# Substitutions in a minibinder for a hemerythrin family protein

The starting design is a 65-residue minibinder that lays its first helix against a hemerythrin family protein from a Rhodocyclaceae bacterium.

Starting design: PPGMSPAAYRAYKVFYLRAKGYIIWYQSRPLSPRRRDLLDRAIRALLEDGDPERAMALLRELMAQ

Target: MQTIQWSADYSVGDDEIDRQHRQLIAVINRLGQLLSGGVDADGATPQQIFDMLADYVTSHFAYEEQRMIDAGYPLDKVEAHRGEHRRILKSLQRFEMQLEDGDDAALEELMPFLYGDWLTNHICAVDSDYADTLAAARKPG

This is the structural model for those sequences.
Amino acid sequence: MQTIQWSADYSVGDDEIDRQHRQLIAVINRLGQLLSGGVDADGATPQQIFDMLADYVTSHFAYEEQRMIDAGYPLDKVEAHRGEHRRILKSLQRFEMQLEDGDDAALEELMPFLYGDWLTNHICAVDSDYADTLAAARKPG
Amino acid sequence: PPGMSPAAYRAYKVFYLRAKGYIIWYQSRPLSPRRRDLLDRAIRALLEDGDPERAMALLRELMAQ
Repeated sequence: MQTIQWSADYSVGDDEIDRQHRQLIAVINRLGQLLSGGVDADGATPQQIFDMLADYVTSHFAYEEQRMIDAGYPLDKVEAHRGEHRRILKSLQRFEMQLEDGDDAALEELMPFLYGDWLTNHICAVDSDYADTLAAARKPG
Repeated sequence: PPGMSPAAYRAYKVFYLRAKGYIIWYQSRPLSPRRRDLLDRAIRALLEDGDPERAMALLRELMAQ
């Protein structure tokens, strides 16, 4: 099965955030391989990998939000970003409940969400916020 | 692609990466003949024609089947 390969197109210009995004991609790829009929090298179940993903996403979002606060982001931009994070976490909670119930149809919706919708929207939104903030900070100088 | 504005490139990148993610998933799935045709057309639109918006339209149609 093909997987998402990290490339410069995913970079948001911050080394630690890029490192965390690469780790998120790796967990998503691991889940996708299992759900397409593969075997996890460590013997993990899809539920165990999803739980790892959910925990990692929660920690990653907390890091991003704190990083924005520490960098002096306007509070309205921080709150807008937190809103996006809540929407994503809510979607993951819905999929978690469906996975616990053994809903095979949910599996067909989960991976397009992770591979296509969430990963791309999240990365591109973060990149836009950084670029705008850095450009605004440099203009008076 | 060269000559593209930053905003246009960002939109292109969003559609391109989203289409690629959907293609990776659906290439791993058993598909009806109709869904396979839509997937093959989406792959060509993305990789041969450089048209991620059309690729996404075909993939949305695939998902609606």

One end of this helix meets the target's Asp9 and Asp127, and the middle crosses target Cys124 and Asp117. Farther along, the binder's Ile24 and Trp25 rest on a largely nonpolar patch that includes target Ile4, Met111, Pro112 and Tyr115. All structures and outcomes here are computed predictions, untested by experiment. Each candidate is made from the running best and compared with it.

## 1. Arg29→Gln

Arg29, in the loop after the binder's first helix, forms a salt bridge with target Glu108 and a hydrogen bond to the backbone of target Leu35. Predicted affinity is essentially unchanged, so arginine stays. Gln29 and binder Ser28 hydrogen-bond to target Ser36, which may offset the losses.

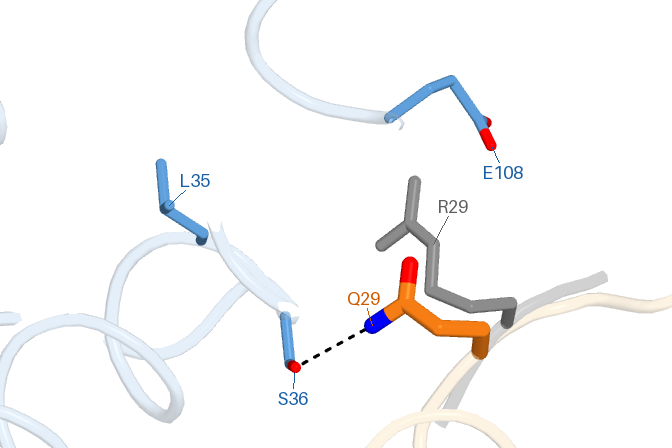
Arg29→Gln near target Leu35, Ser36 and Glu108, with the old side chain gray, the new one orange and target residues blue. Each close-up shows one of several predicted models, with close polar atoms joined by dashes; the text goes by what most predictions agree on, which may be fewer bonds.

## 2. Val14→Pro

Val14, in the first helix, packs against target Cys124. The modelled interface improves, and proline is carried forward. It keeps that contact, while binder Arg18 trades a hydrogen bond to target Asn121 for packing and a backbone hydrogen bond with target Thr120. Proline usually strains a helix, but here it may adjust how the helix sits.

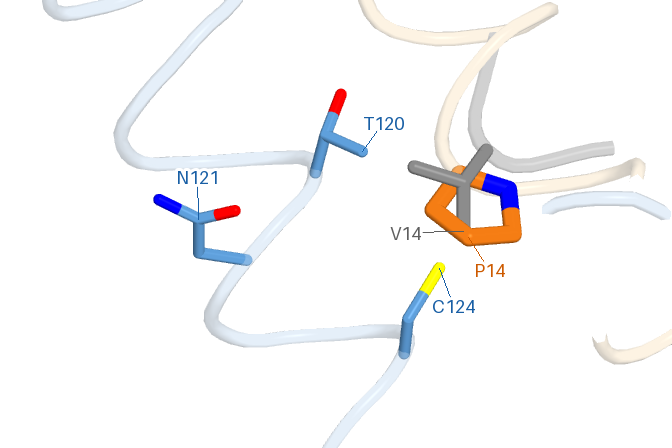
Val14→Pro beside target Thr120, Asn121 and Cys124.

## 3. Gly3→Asn and Arg10→Lys

Gly3, in the binder's opening loop, has no lasting target contact, while Arg10 leans on target Ser128. Predicted affinity increases, and both substitutions join the running best. Neither new residue holds a steady contact, though binder Leu17 regains packing on target Asp9. The contacts offer no clear explanation, and neither substitution can be credited alone.

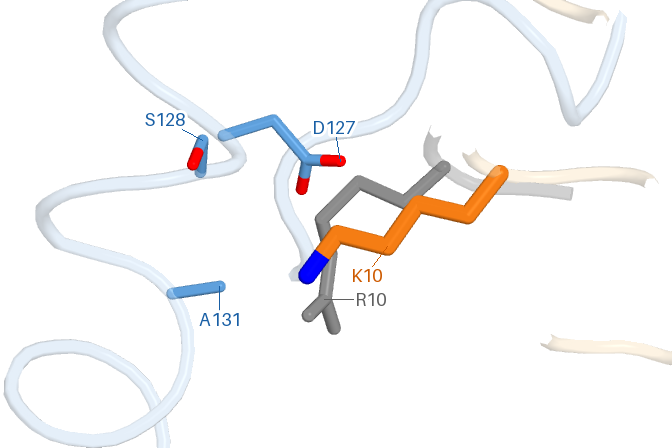
Arg10→Lys near target Asp127, Ser128 and Ala131.

## 4. Arg36→Gln

Arg36, in the binder's second helix, makes no persistent contact with the target. The substitution is predicted to be tolerated, but is not adopted. Glutamine is also out of contact, which probably explains the indifference.

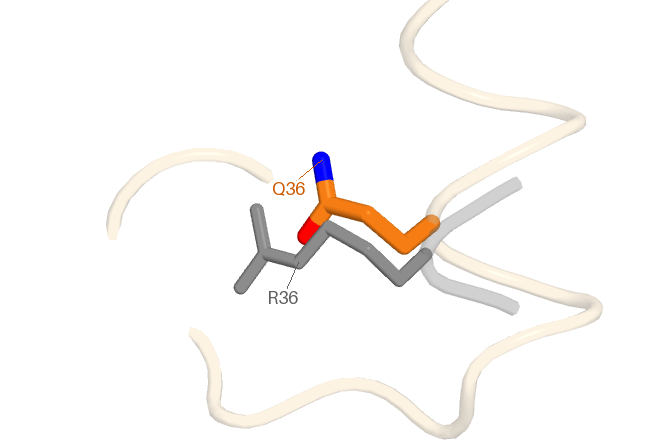
Arg36→Gln, with no target residue close enough to draw.

## 5. Tyr9→His

The binder's Tyr9, early in the first helix, packs on target Asp9 and hydrogen-bonds to it. With histidine the modelled interface deteriorates, and tyrosine is retained. His9 makes no steady contact, and binder Lys13 loses its salt bridge to target Asp127. The shorter side chain probably cannot reach where the tyrosine hydroxyl does.

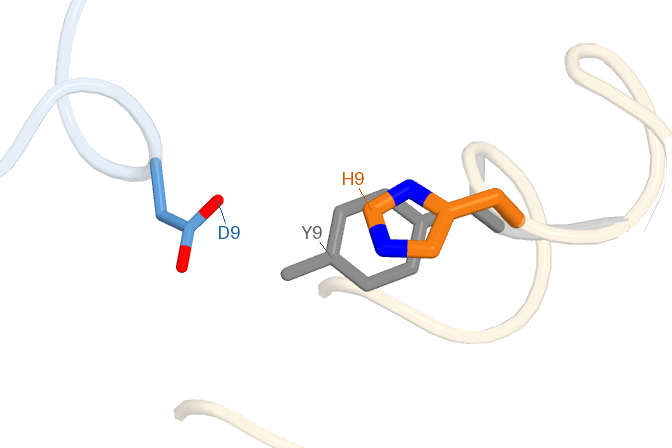
Binder Tyr9→His next to target Asp9.

## 6. Pro14→Arg and Gln27→Leu's neighbour in sequence space, Gln27→Arg

Pro14 sits against target Cys124, and Gln27, late in the same helix, only brushes target Met1. The pair is predicted to be damaging and is dropped. Arg14 still packs on the cysteine, but Arg27 finds no stable partner, and binder Tyr9 and Arg29 lose hydrogen bonds. Either substitution could be responsible.

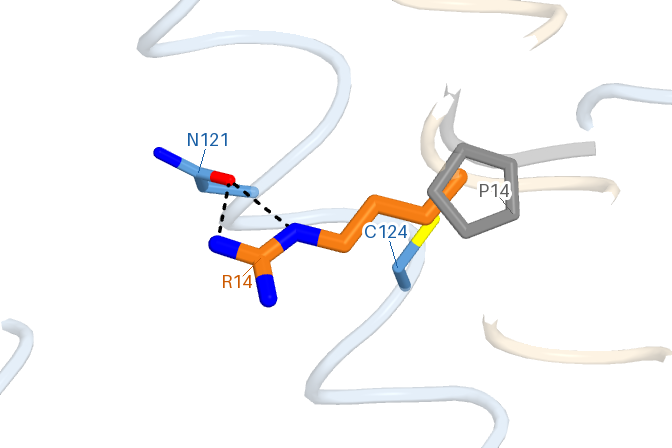
Pro14→Arg beside target Asn121 and Cys124.

## 7. Tyr22→Phe

Tyr22, in the first helix, lies over target Pro112, Gly116 and Asp117 and hydrogen-bonds to the aspartate. Predicted affinity decreases, leaving the running best as it is. Phenylalanine preserves the packing but lacks the hydroxyl, suggesting that this carboxylate needs a polar partner.

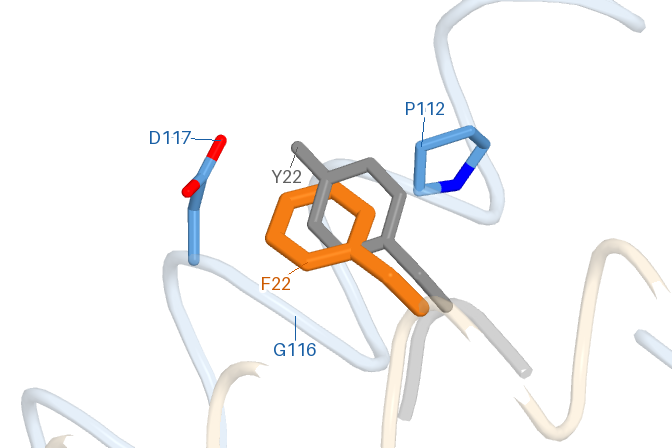
Tyr22→Phe over target Pro112, Gly116 and Asp117.

## 8. Tyr26→Trp

One turn farther on, Tyr26 only grazes target Glu108 and Pro112. Tryptophan is predicted to be advantageous and enters the running best. It packs on Glu108, while binder Trp25 and Ser28 gain contact with target Leu35 and Met1, respectively. The larger ring plausibly fills space that tyrosine leaves open.

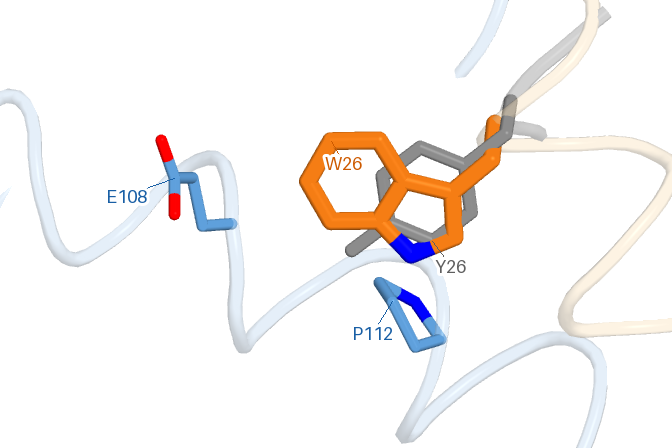
Tyr26→Trp beside target Glu108 and Pro112.

## 9. Phe15→Arg

Phe15 belongs to the first helix but has no steady target contact. The modelled interface is about as good as before, and phenylalanine remains. Arg15 does not engage the target either, so the contact shifts around binder Trp25 and Trp26 are probably incidental.

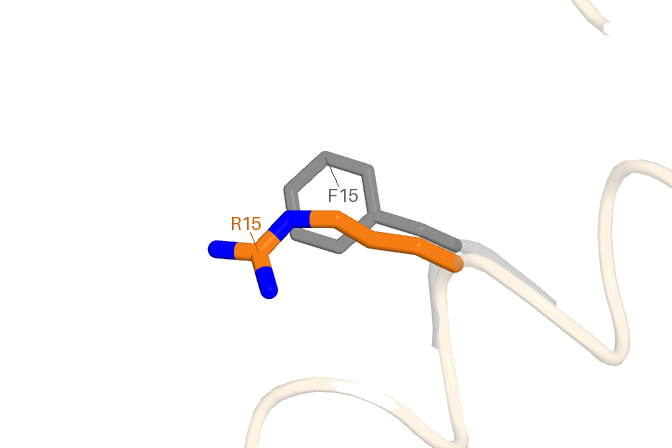
Phe15→Arg, with no target residue within drawing range.

## 10. Tyr9→Arg and Arg29→Gln

Binder Tyr9 packs and hydrogen-bonds with target Asp9, while Arg29 now just skims target Leu35 and Ser36. Together the substitutions lower predicted affinity, and neither is kept. Gln29 hydrogen-bonds to Ser36, but Arg9 holds no contact despite its complementary charge. Given the histidine result, losing the tyrosine is the likelier cause.

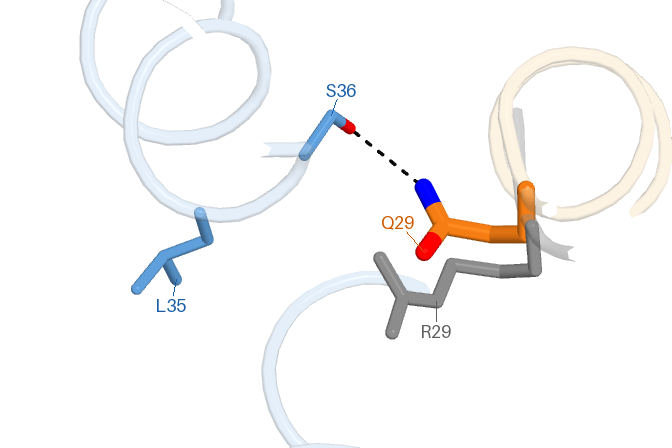
Arg29→Gln near target Leu35 and Ser36.

## 11. Phe15→Arg and Arg29→Gln

Phe15 is out of contact, and Arg29 lightly touches target Leu35 and Ser36. The modelled interface deteriorates, so the combination is set aside. Gln29 again bonds to Ser36, Arg15 stays unengaged, and binder Tyr9 stops packing on target Asp9. Each substitution was neutral alone, though Arg29→Gln was tested in an earlier design, and the contacts do not clearly explain the decline.

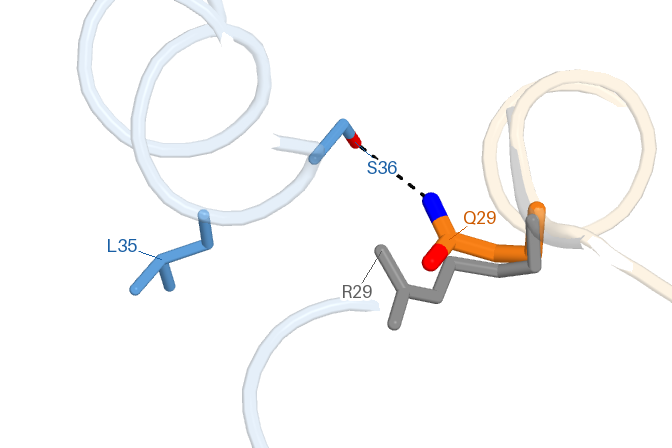
Arg29→Gln alongside target Leu35 and Ser36.

## 12. Tyr16→Trp

Tyr16, in the first helix, makes only glancing contact with target Asp9. Predicted affinity holds about level, and the running best stands. Tryptophan is just as marginal there, so its extra bulk seems to find little to pack against.

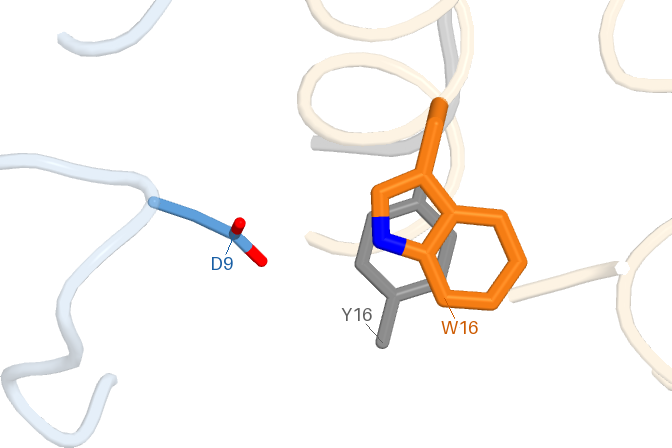
Tyr16→Trp near target Asp9.

## 13. Gln27→Leu

Gln27 now lies at the fringe of target Gln2. Leucine is predicted to be damaging and is not taken up. It touches Gln2 just as faintly, so the contacts leave the result unexplained, though a nonpolar side chain may suit this polar edge poorly.

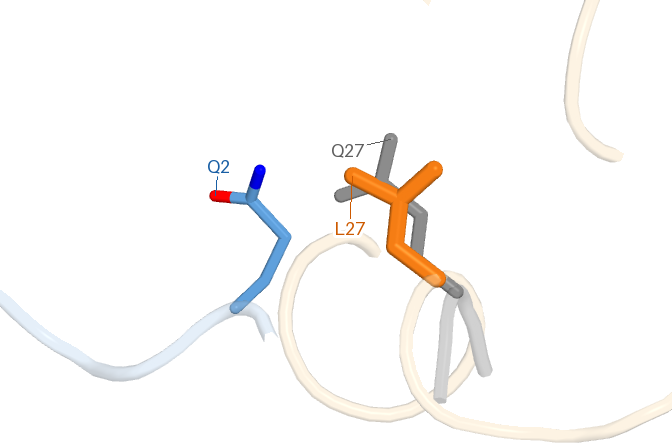
Gln27→Leu near target Gln2.

## 14. Lys10→Arg and Arg18→His

Binder Lys10 grazes target Asp127 and Ser128, while Arg18, mid-helix, packs on target Gly116 and forms a salt bridge with target Asp117. The pair is predicted to be tolerated, without displacing the running best. Arg10 has no steady contact, and His18 keeps the packing and hydrogen-bonds to Asp117. That bond may stand in for the salt bridge.

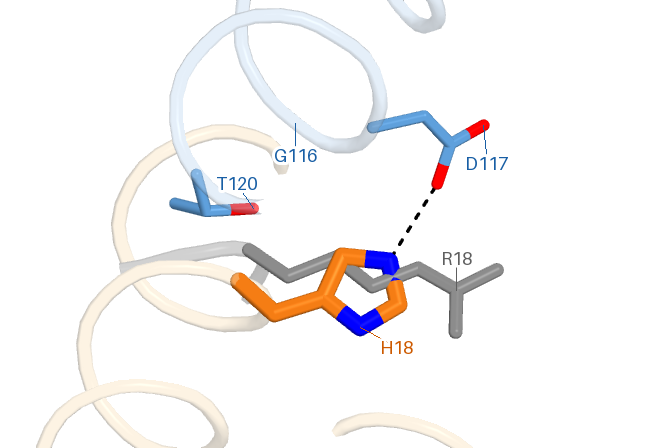
Arg18→His beside target Gly116, Asp117 and Thr120.

## 15. Leu17→Phe

Leu17, near the middle of the first helix, nestles against target Asp9, Tyr10 and Thr120. There is little change in predicted affinity, and leucine stays. Phenylalanine keeps these contacts and reaches target Cys124, but binder Pro14 loses that cysteine, so gain and loss may cancel.

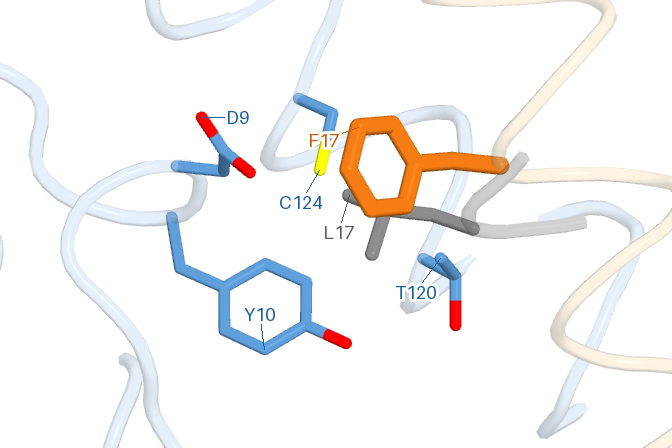
Leu17→Phe among target Asp9, Tyr10, Thr120 and Cys124.

## 16. Tyr22→Lys

Tyr22 still covers target Pro112, Gly116 and Asp117, with a hydrogen bond to the last. The modelled interface improves, and lysine is carried forward. Lys22 packs on Pro112 and forms a salt bridge with Asp117, while binder Arg18 and Trp25 gain hydrogen bonds to target Asn121 and the target Leu107 backbone, respectively. Alongside the phenylalanine result, this suggests that pairing with the carboxylate matters more than having a ring.

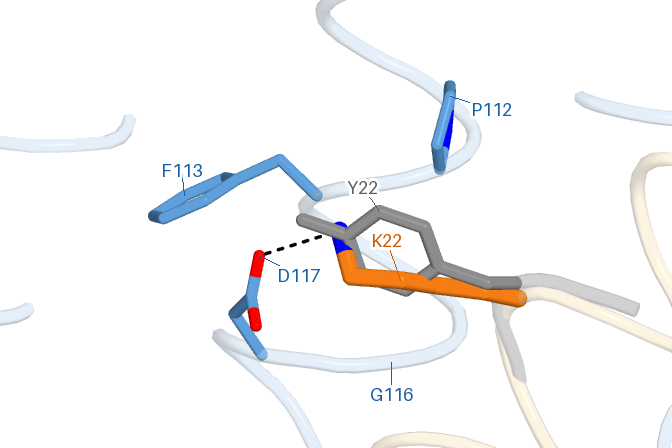
Tyr22→Lys near target Pro112, Phe113, Gly116 and Asp117.

## 17. Leu17→Ala

Leu17 now rests on target Tyr10 and Thr120. Predicted affinity decreases sharply, and leucine is retained. Alanine reaches only Thr120, and binder Arg18 and Trp25 lose their hydrogen bonds. Since phenylalanine is tolerated here, the likely problem is a gap that loosens the helix's fit.

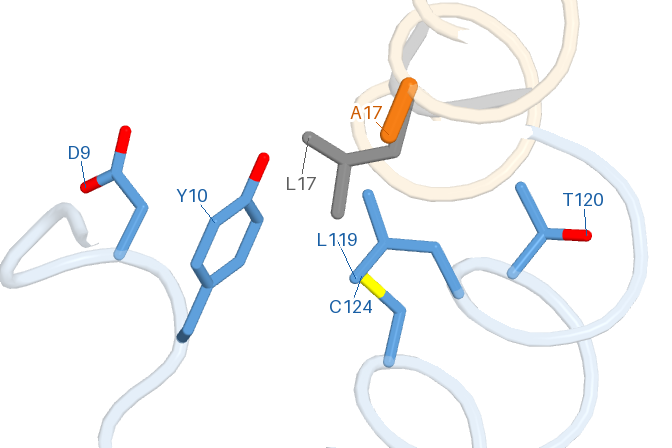
Leu17→Ala among target Asp9, Tyr10, Leu119, Thr120 and Cys124.

## What this target wants from a binder

The best design overall is candidate 16, carrying Gly3→Asn, Arg10→Lys, Val14→Pro, Tyr22→Lys and Tyr26→Trp. Its interface is confidently modelled and greatly improved over the start.

Final design: PPNMSPAAYKAYKPFYLRAKGKIIWWQSRPLSPRRRDLLDRAIRALLEDGDPERAMALLRELMAQ

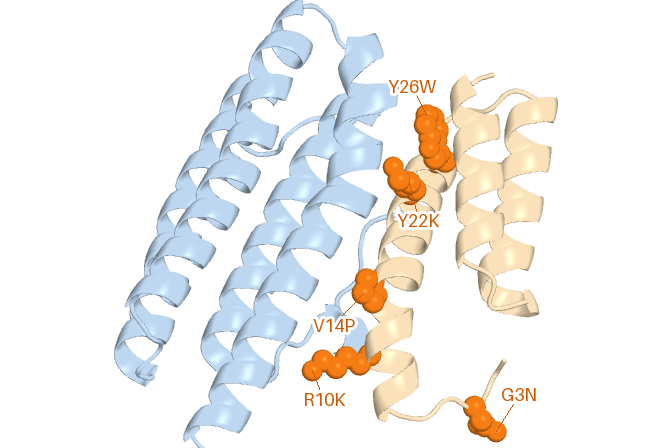
The final complex, with the target pale blue, the binder pale orange and side chains that differ from the start as orange spheres.

The predictions favor a helix with a large nonpolar side chain at binder position 17 against target Tyr10 and Thr120, proline at 14 on target Cys124, and tryptophan at 26 beside target Glu108 and Pro112. Binder Ile24 and Trp25 cover the patch around target Tyr115, although neither is varied here.

They also favor polar partners for the target's aspartates: binder Tyr9 for Asp9, the unvaried Lys13 for Asp127, and, for Asp117, lysine at 22 with arginine or possibly histidine at 18. Binder positions 15, 16 and 36 appear less demanding. The models argue against shrinking Leu17 to alanine, replacing Tyr9, putting phenylalanine at 22 or leucine at 27, and assuming that separately tolerated substitutions will be tolerated together.